Nanobody variants against a helix and loop site on Msr2443

The binding site on the Msr2443 protein poses a mixed chemical problem. Its helices present both nonpolar and charged side chains, while its loops expose polar groups and backbone that need hydrogen-bond partners once water is displaced. A nanobody has to suit all of these with a single surface. The structures and binding outcomes described here all come from computation, and none has been measured.

Target sequence: MVSEPTVADATNRIYESLQADNADLDAHIATLKAALAREGLKQAVFDPARLAQNNRSGRKLMQAYFRQRGVTVKYSAS

Starting nanobody: QVQLVESGGALVQPGGSLRLSCAASGFTFSSYNMRWYRQAPGKEREWVAGIIAGSGYTSYEDSVKGRFTISRDDARNTVYLQMNSLKPEDTAVYYCAALPKNSGIFRPEHLYWGQGTQVTVSS

Here is the predicted structure of the unmutated complex.
């Protein structure tokens, strides 16, 4: 039996999806949401250096897109 | 003008290796994320690998993880794809693509494309 994806696993899949033209992005966000709930976390933290888009408007759009799907996004300090 | 020129495609036996190159001109190479895509006959073009400008973080499609390595040489304006342990399923035209590192995640991407190089893996 395969264990459920961790927040780290789901986060890594999202970094990959963003480089792959958003492939399966909504499914990975749903996986991240479930992982956050299992781990008792209220927000997902992403490293801006790993994002395919890393400017203010892009980060704001990412936060809005994820929030609409029930995930609060914060960005780590570089 | 933007130009991407792929090279290195060949006919190779299963288990073999190839190194693809993509020479870029007409833009500030260090400011662009670089990607490889492939298109098999009768299939849609699919993303294979990507490398982010500046940080150099790489990502791979699941079927090529551990076999393919994307790298870039900003001094030579070139991105590479090292392909090891090639399988018949890897047969495709391989395309290099470029997009600005600050391109929008949720807006249409304006990708610049090369003309492609044919990779054939056949016993």
């Amino acid at each position: 039996m395969v264990s459920e994806p961790t927040v780290a696993d789901a986060t890594n899949r999202i970094y990959e999806s963003l480089q792959a033209d958003n492939a399966d992005l909504d499914a990975h966000i749903a996986t991240l949401k479930a992982a956050l709930a299992r781990e008792g976390l209220k927000q997902a933290v992403f490293d801006p250096a790993r994002l395919a888009q890393n400017n203010r408007s892009g980060r704001k759009l990412m936060q809005a897109y994820f929030r609409q799907r029930g995930v609060t996004v914060k960005y780590s300090a570089s | 003008q933007v130009q991407l020129v792929e090279s290195g495609g060949a006919l190779v036996q299963p288990g073999g290796s190839l190194r693809l190159s993509c020479a870029a001109s007409g833009f500030t190479f260090s400011s662009y994320n670089m990607r490889w895509y492939r298109q098999a006959p009768g299939k849609e073009r699919e993303w294979v690998a990507g490398i982010i400008a500046g940080s150099g973080y790489t990502s791979y499609e699941d079927s090529v993880k551990g076999r393919f390595t994307i790298s870039r040489d900003d001094a030579r304006n070139t991105v590479y794809l090292q392909m090891n342990s090639l399988k018949p399923e890897d047969t495709a035209v391989y395309y290099c693509a470029a997009l600005p590192k600050n391109s929008g995640i949720f807006r249409p991407e304006h990708l610049y494309w090369g003309q492609g190089t044919q990779v054939t893996v056949s016993s």

Residues are numbered sequentially along each chain, without an antibody numbering scheme. Each round mutates the running best, which is initially the starting nanobody.

In round 1, with I105S in CDR3, affinity for the target is predicted to increase. The isoleucine rests against target L18, and its backbone hydrogen-bonds to target N22 and Q53, whereas serine only grazes target Q53, G58 and L61. Binder P100, K101 and S103, however, all gain hydrogen bonds to target Q53, which suggests that the smaller residue lets CDR3 settle against that loop. The variant becomes the running best.

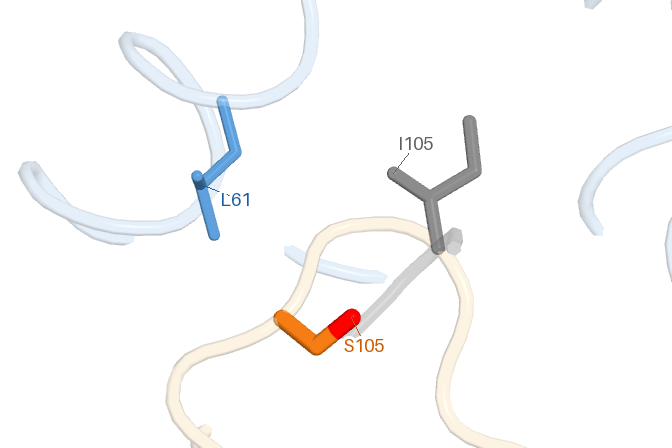
I105S near target L61, with the old binder laid onto the new pose, the old side chain in gray, the new one in orange and the target in blue. Throughout, dashed lines are the polar contacts of just the one model drawn; the text counts only contacts that most of the models share.

Introduced into the binder in round 2, S59D/S103G gives a predicted affinity that is severely compromised. Binder S59 lies against target E16 and hydrogen-bonds to target Q19, while binder S103 bonds to target Q53. The variant cannot be placed reliably and is dropped. An aspartate beside target E16 may be repelled, and glycine may loosen CDR3, but the two effects are not separated.

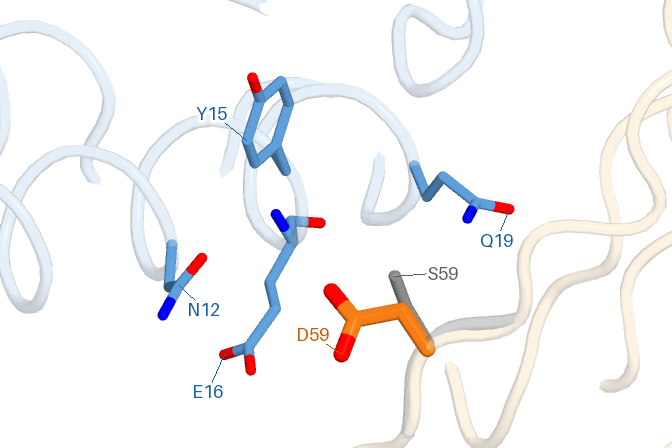
S59D, laid onto the earlier pose, with target N12, Y15, E16 and Q19.

Carrying N33F/K101S/S105L in round 3, the binder is greatly impaired in modelled binding. In the running best, which is retained, N33 in CDR1 hydrogen-bonds to the backbone of target A52, the K101 backbone bonds to target Q53, and S105 makes only light contact. The variant has no dependable pose. Losing the polar group at 33 or restoring bulk at 105 could each contribute.

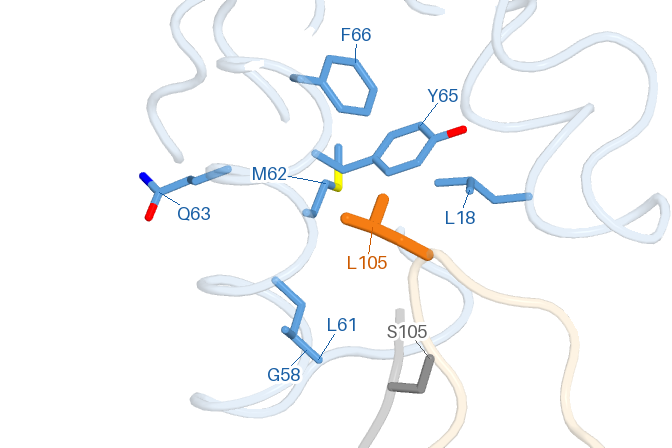
S105L, laid onto the earlier pose, with target L18, L61, M62, Y65 and F66.

For the S55D/T58V variant of round 4, computed affinity falls sharply, and neither CDR2 mutation is kept. Binder S55 sits against target A49 and hydrogen-bonds to its backbone, while binder T58 only brushes target Q19. The new contacts are uncertain, but a charged aspartate cannot donate a hydrogen bond as serine can, which may account for part of the loss.

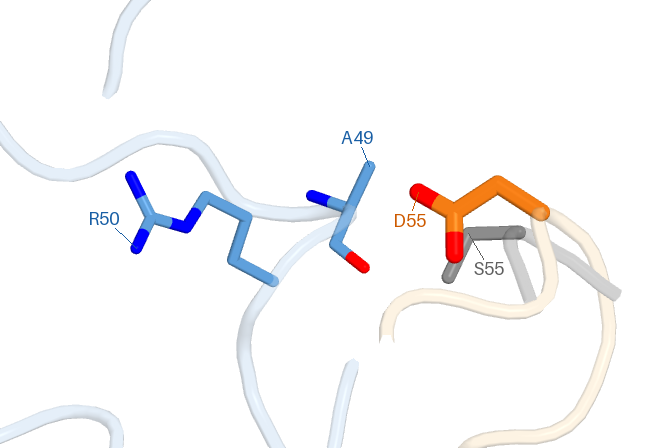
S55D, laid onto the earlier pose, with target A49 and R50.

R107V, when placed in the running best in round 5, shifts predicted binding very unfavorably and is discarded. The CDR3 arginine lies along target N22 and Y65 and hydrogen-bonds to the latter. No reliable complex emerges with valine, whose short, branched side chain may cover this patch poorly or alter the shape of the loop.

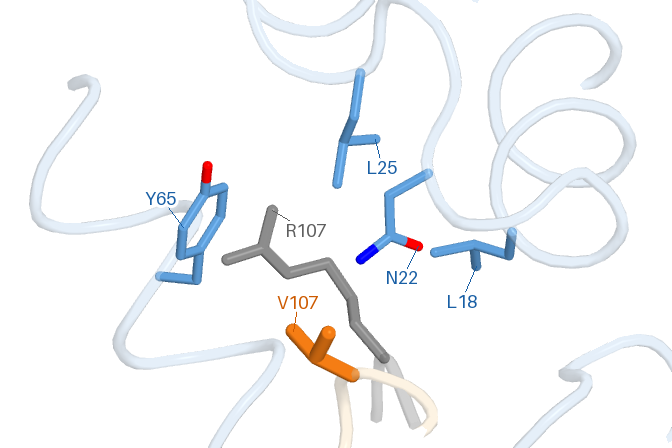
R107V with target L18, N22, L25 and Y65.

With I52E in round 6, affinity is expected to decrease. The CDR2 isoleucine nestles among target Q19, R50, L51 and A52. With glutamate, the binder adopts a different pose in which the new residue forms a salt bridge with target R69. The original niche appears unsuited to a carboxylate despite its arginine, and isoleucine stays.

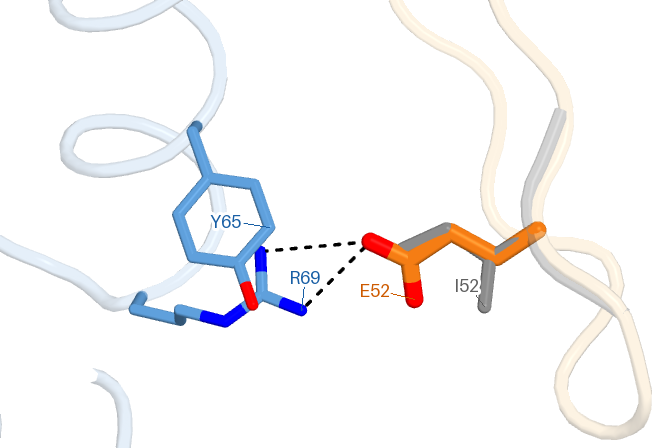
I52E with target Y65 and R69, the old binder laid onto the new pose.

Introduced in round 7, F106W gives a computed affinity that is roughly conserved. The CDR3 phenylalanine occupies a largely nonpolar patch formed by target L18, L25, G58, L61, M62 and Y65. Tryptophan keeps these contacts and also reaches target F66. The patch seems to accept either aromatic without rewarding the larger one, so F106 remains.

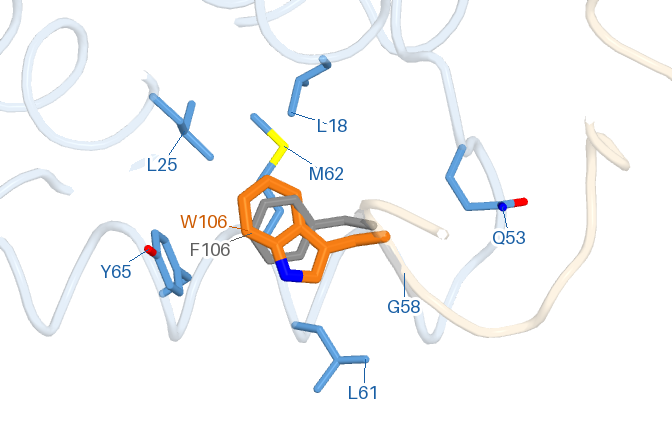
F106W with target L18, L25, L61, M62 and Y65.

Carrying G104T/L111Y in round 8, the binder is impaired in predicted binding, and the pair is set aside. Tyrosine packs against and hydrogen-bonds to target D21, which leucine hardly reaches. Threonine, however, loses the glycine's backbone bond to target S57 and only skims target Q53 and L61, while binder P100, K101 and S103 lose bonds to target Q53. Disturbance of CDR3 plausibly outweighs the added contact.

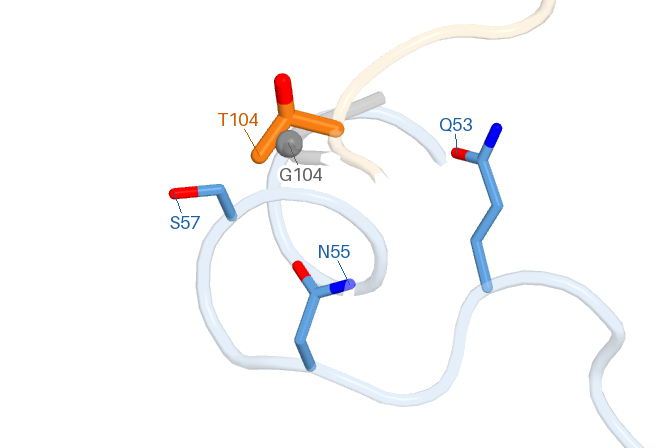
G104T with target Q53, N55 and S57.

For the I52F variant of round 9, modelled affinity falls steeply, leaving the running best unchanged. Isoleucine fits against target Q19 and R50 through A52, whereas phenylalanine yields no trustworthy pose. Both are nonpolar, so the size or shape of the ring is the likely difficulty.

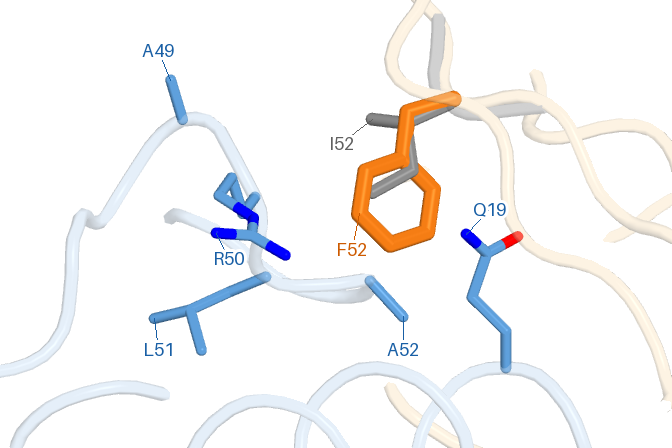
I52F, laid onto the earlier pose, with target Q19, A49, R50, L51 and A52.

Y57F/R107Y, when placed in the running best in round 10, favorably shifts predicted binding and is carried forward. In CDR2, F57 gives up the tyrosine's hydrogen bond to target R50 but stays against that residue and adds contact with target Y15. Binder Y107 touches target N22 and Y65 only lightly, without the arginine's hydrogen bond, which therefore seems dispensable. Binder I52 also loses contact with target R50 and L51, and binder K101 loses its bond to target Q53. The new aromatic contact may help, but the contacts do not fully explain the gain.

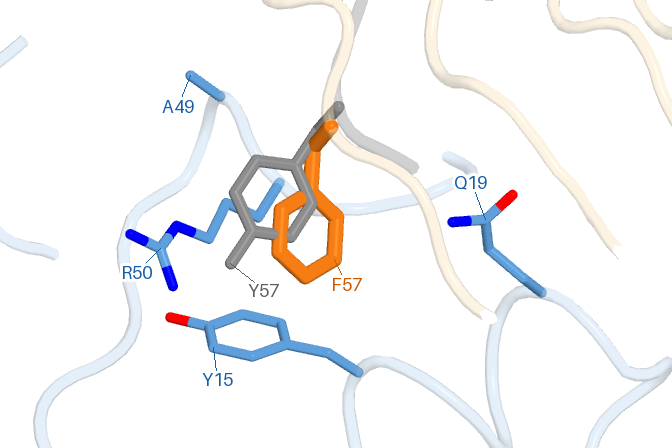
Y57F with target Y15, Q19, A49 and R50.

With I52L/P100D/L111K in round 11, affinity is predicted to increase greatly, and the variant becomes the running best. Leucine keeps the isoleucine's contacts with target Q19 and A52 and recovers those with target R50 and L51. Lysine turns a marginal contact with target D21 into a salt bridge. Binder P100 only grazes target Q53, and D100 has no stable partner. Target Q53 also gains a bond from the backbone of binder G104 and loses one from binder S103. Better shape fit and charge pairing are both plausible causes, though no single mutation can be credited.

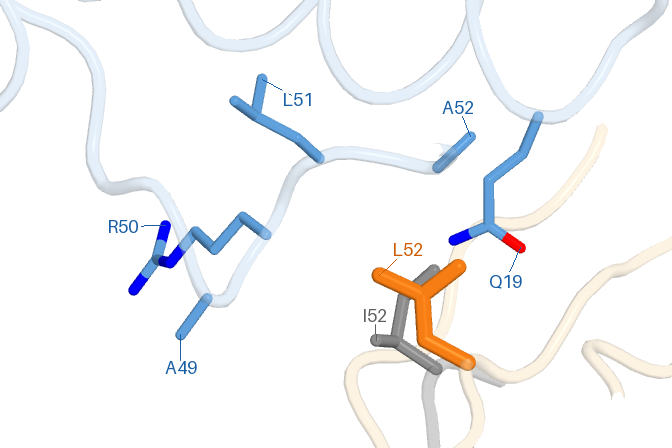
I52L with target Q19, A49, R50, L51 and A52.

Introduced in round 12, S55L/K101N gives a modelled affinity that is heavily compromised, and it is not kept. Leucine loses the serine's hydrogen bond and close fit to target A49. Binder N101 forms a backbone bond to target N55, where lysine only skims the loop. Meanwhile binder F57 shifts from target Y15 to A49, and binder G104 loses its bond to target Q53. As in round 4, losing the serine hydroxyl may matter, but its effect is not isolated.

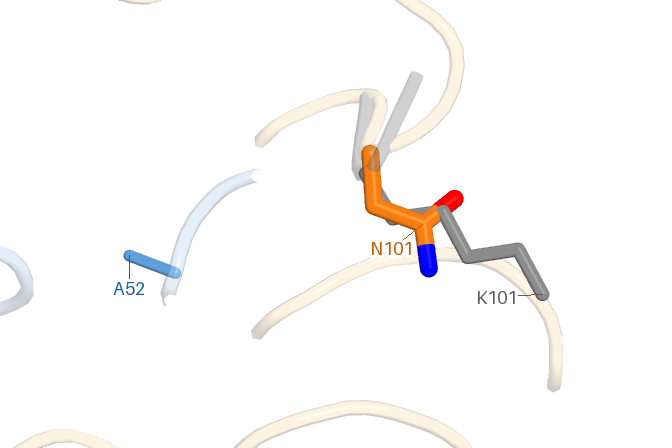
K101N with target A52.

Carrying F57M/K111R in round 13, the binder is severely impaired in computed binding, so the running best stands. Binder F57 lies against target Y15 and R50, and binder K111 pairs with target D21, but the variant's contacts cannot be assigned. Methionine lacks the flat ring, and arginine presents its charge in a bulkier group. Either could spoil the fit.

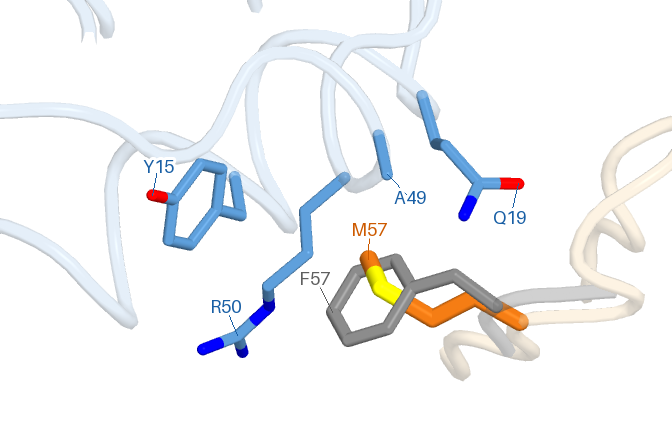
F57M with target Y15, Q19, A49 and R50.

For the S59N/G104P/S105D variant of round 14, predicted affinity falls far below that of the running best, which is retained. Asparagine still contacts target E16 and Q19 but lacks the serine's bond to the latter. Binder residues 104 and 105 both lose backbone bonds to target Q53, with proline instead meeting target L61 and the aspartate backbone bonding to target N22. Binder K101 gains a backbone bond to target N55, while binder F57 leaves target Y15. The lost bonds probably contribute, and rigid proline may reshape the loop.

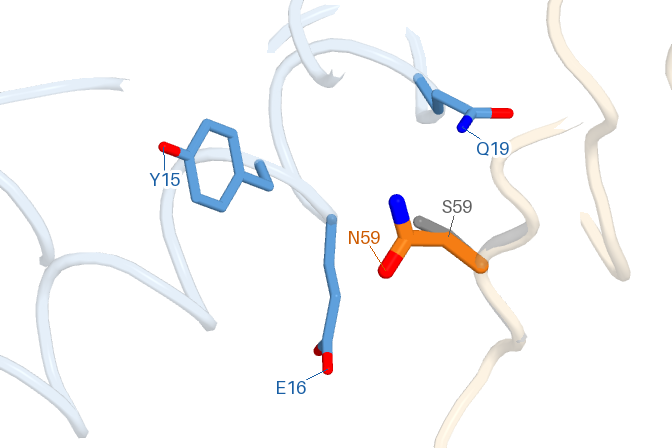
S59N with target Y15, E16 and Q19.

F57Y, when placed in the running best in round 15, unfavorably shifts modelled binding and is dropped. Tyrosine stays against target R50 but trades target Y15 for A49. This single reversal isolates a preference for phenylalanine in this background, perhaps because the hydroxyl steers the ring away from target Y15.

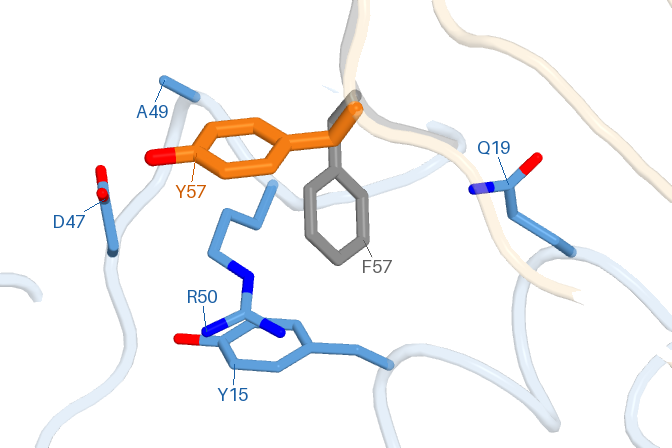
F57Y with target Y15, Q19, D47, A49 and R50.

With G50T/S105H in round 16, affinity is expected to decrease greatly, and neither mutation is adopted. Binder G50 just meets target Q19, and the backbone of binder S105 bonds to target Q53. The variant has no reliable placement. Both mutations add bulk, so crowding at either position is a possible cause.

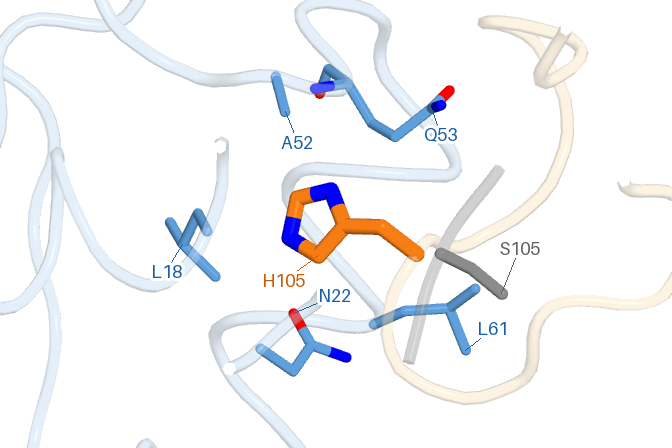
S105H with target L18, N22, A52, Q53 and L61.

The best design overall is that of round 11, which carries I52L/Y57F/P100D/I105S/R107Y/L111K. It is predicted to bind far better than the starting nanobody, and its interface is modelled with confidence.

Final nanobody: QVQLVESGGALVQPGGSLRLSCAASGFTFSSYNMRWYRQAPGKEREWVAGILAGSGFTSYEDSVKGRFTISRDDARNTVYLQMNSLKPEDTAVYYCAALDKNSGSFYPEHKYWGQGTQVTVSS

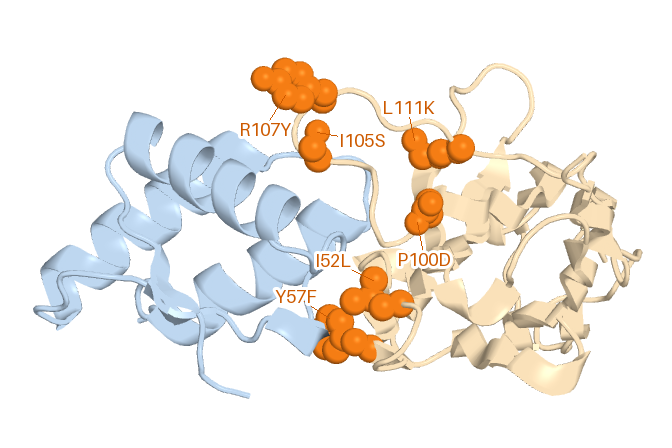
The final complex, with the target in pale blue, the binder in pale orange and the side chains that differ from the start as orange spheres.

For this target, the predictions favor well-fitted nonpolar side chains surrounded by polar contacts. An aromatic at binder position 106 covers the patch around target L18, L61, M62 and Y65, with phenylalanine and tryptophan about equal. Leucine or isoleucine at 52 fits between target Q19 and A52, and phenylalanine at 57 reaches target Y15 and R50. Target Q19 and D21 are held by binder R35, Y37 and W47, which are never varied, and K111 adds a salt bridge to target D21. The favored design also keeps the hydrogen bonds of binder N33, S55 and S59, along with small residues at 104 and 105 whose backbones bond to target Q53.

The predictions disfavor glutamate or phenylalanine at binder position 52, tyrosine in place of phenylalanine at 57, and valine at 107, where arginine and tyrosine are both accommodated. With less certainty, because the mutations come in groups, they also argue against replacing the serines at 55 and 59 or adding bulk at 104 and 105.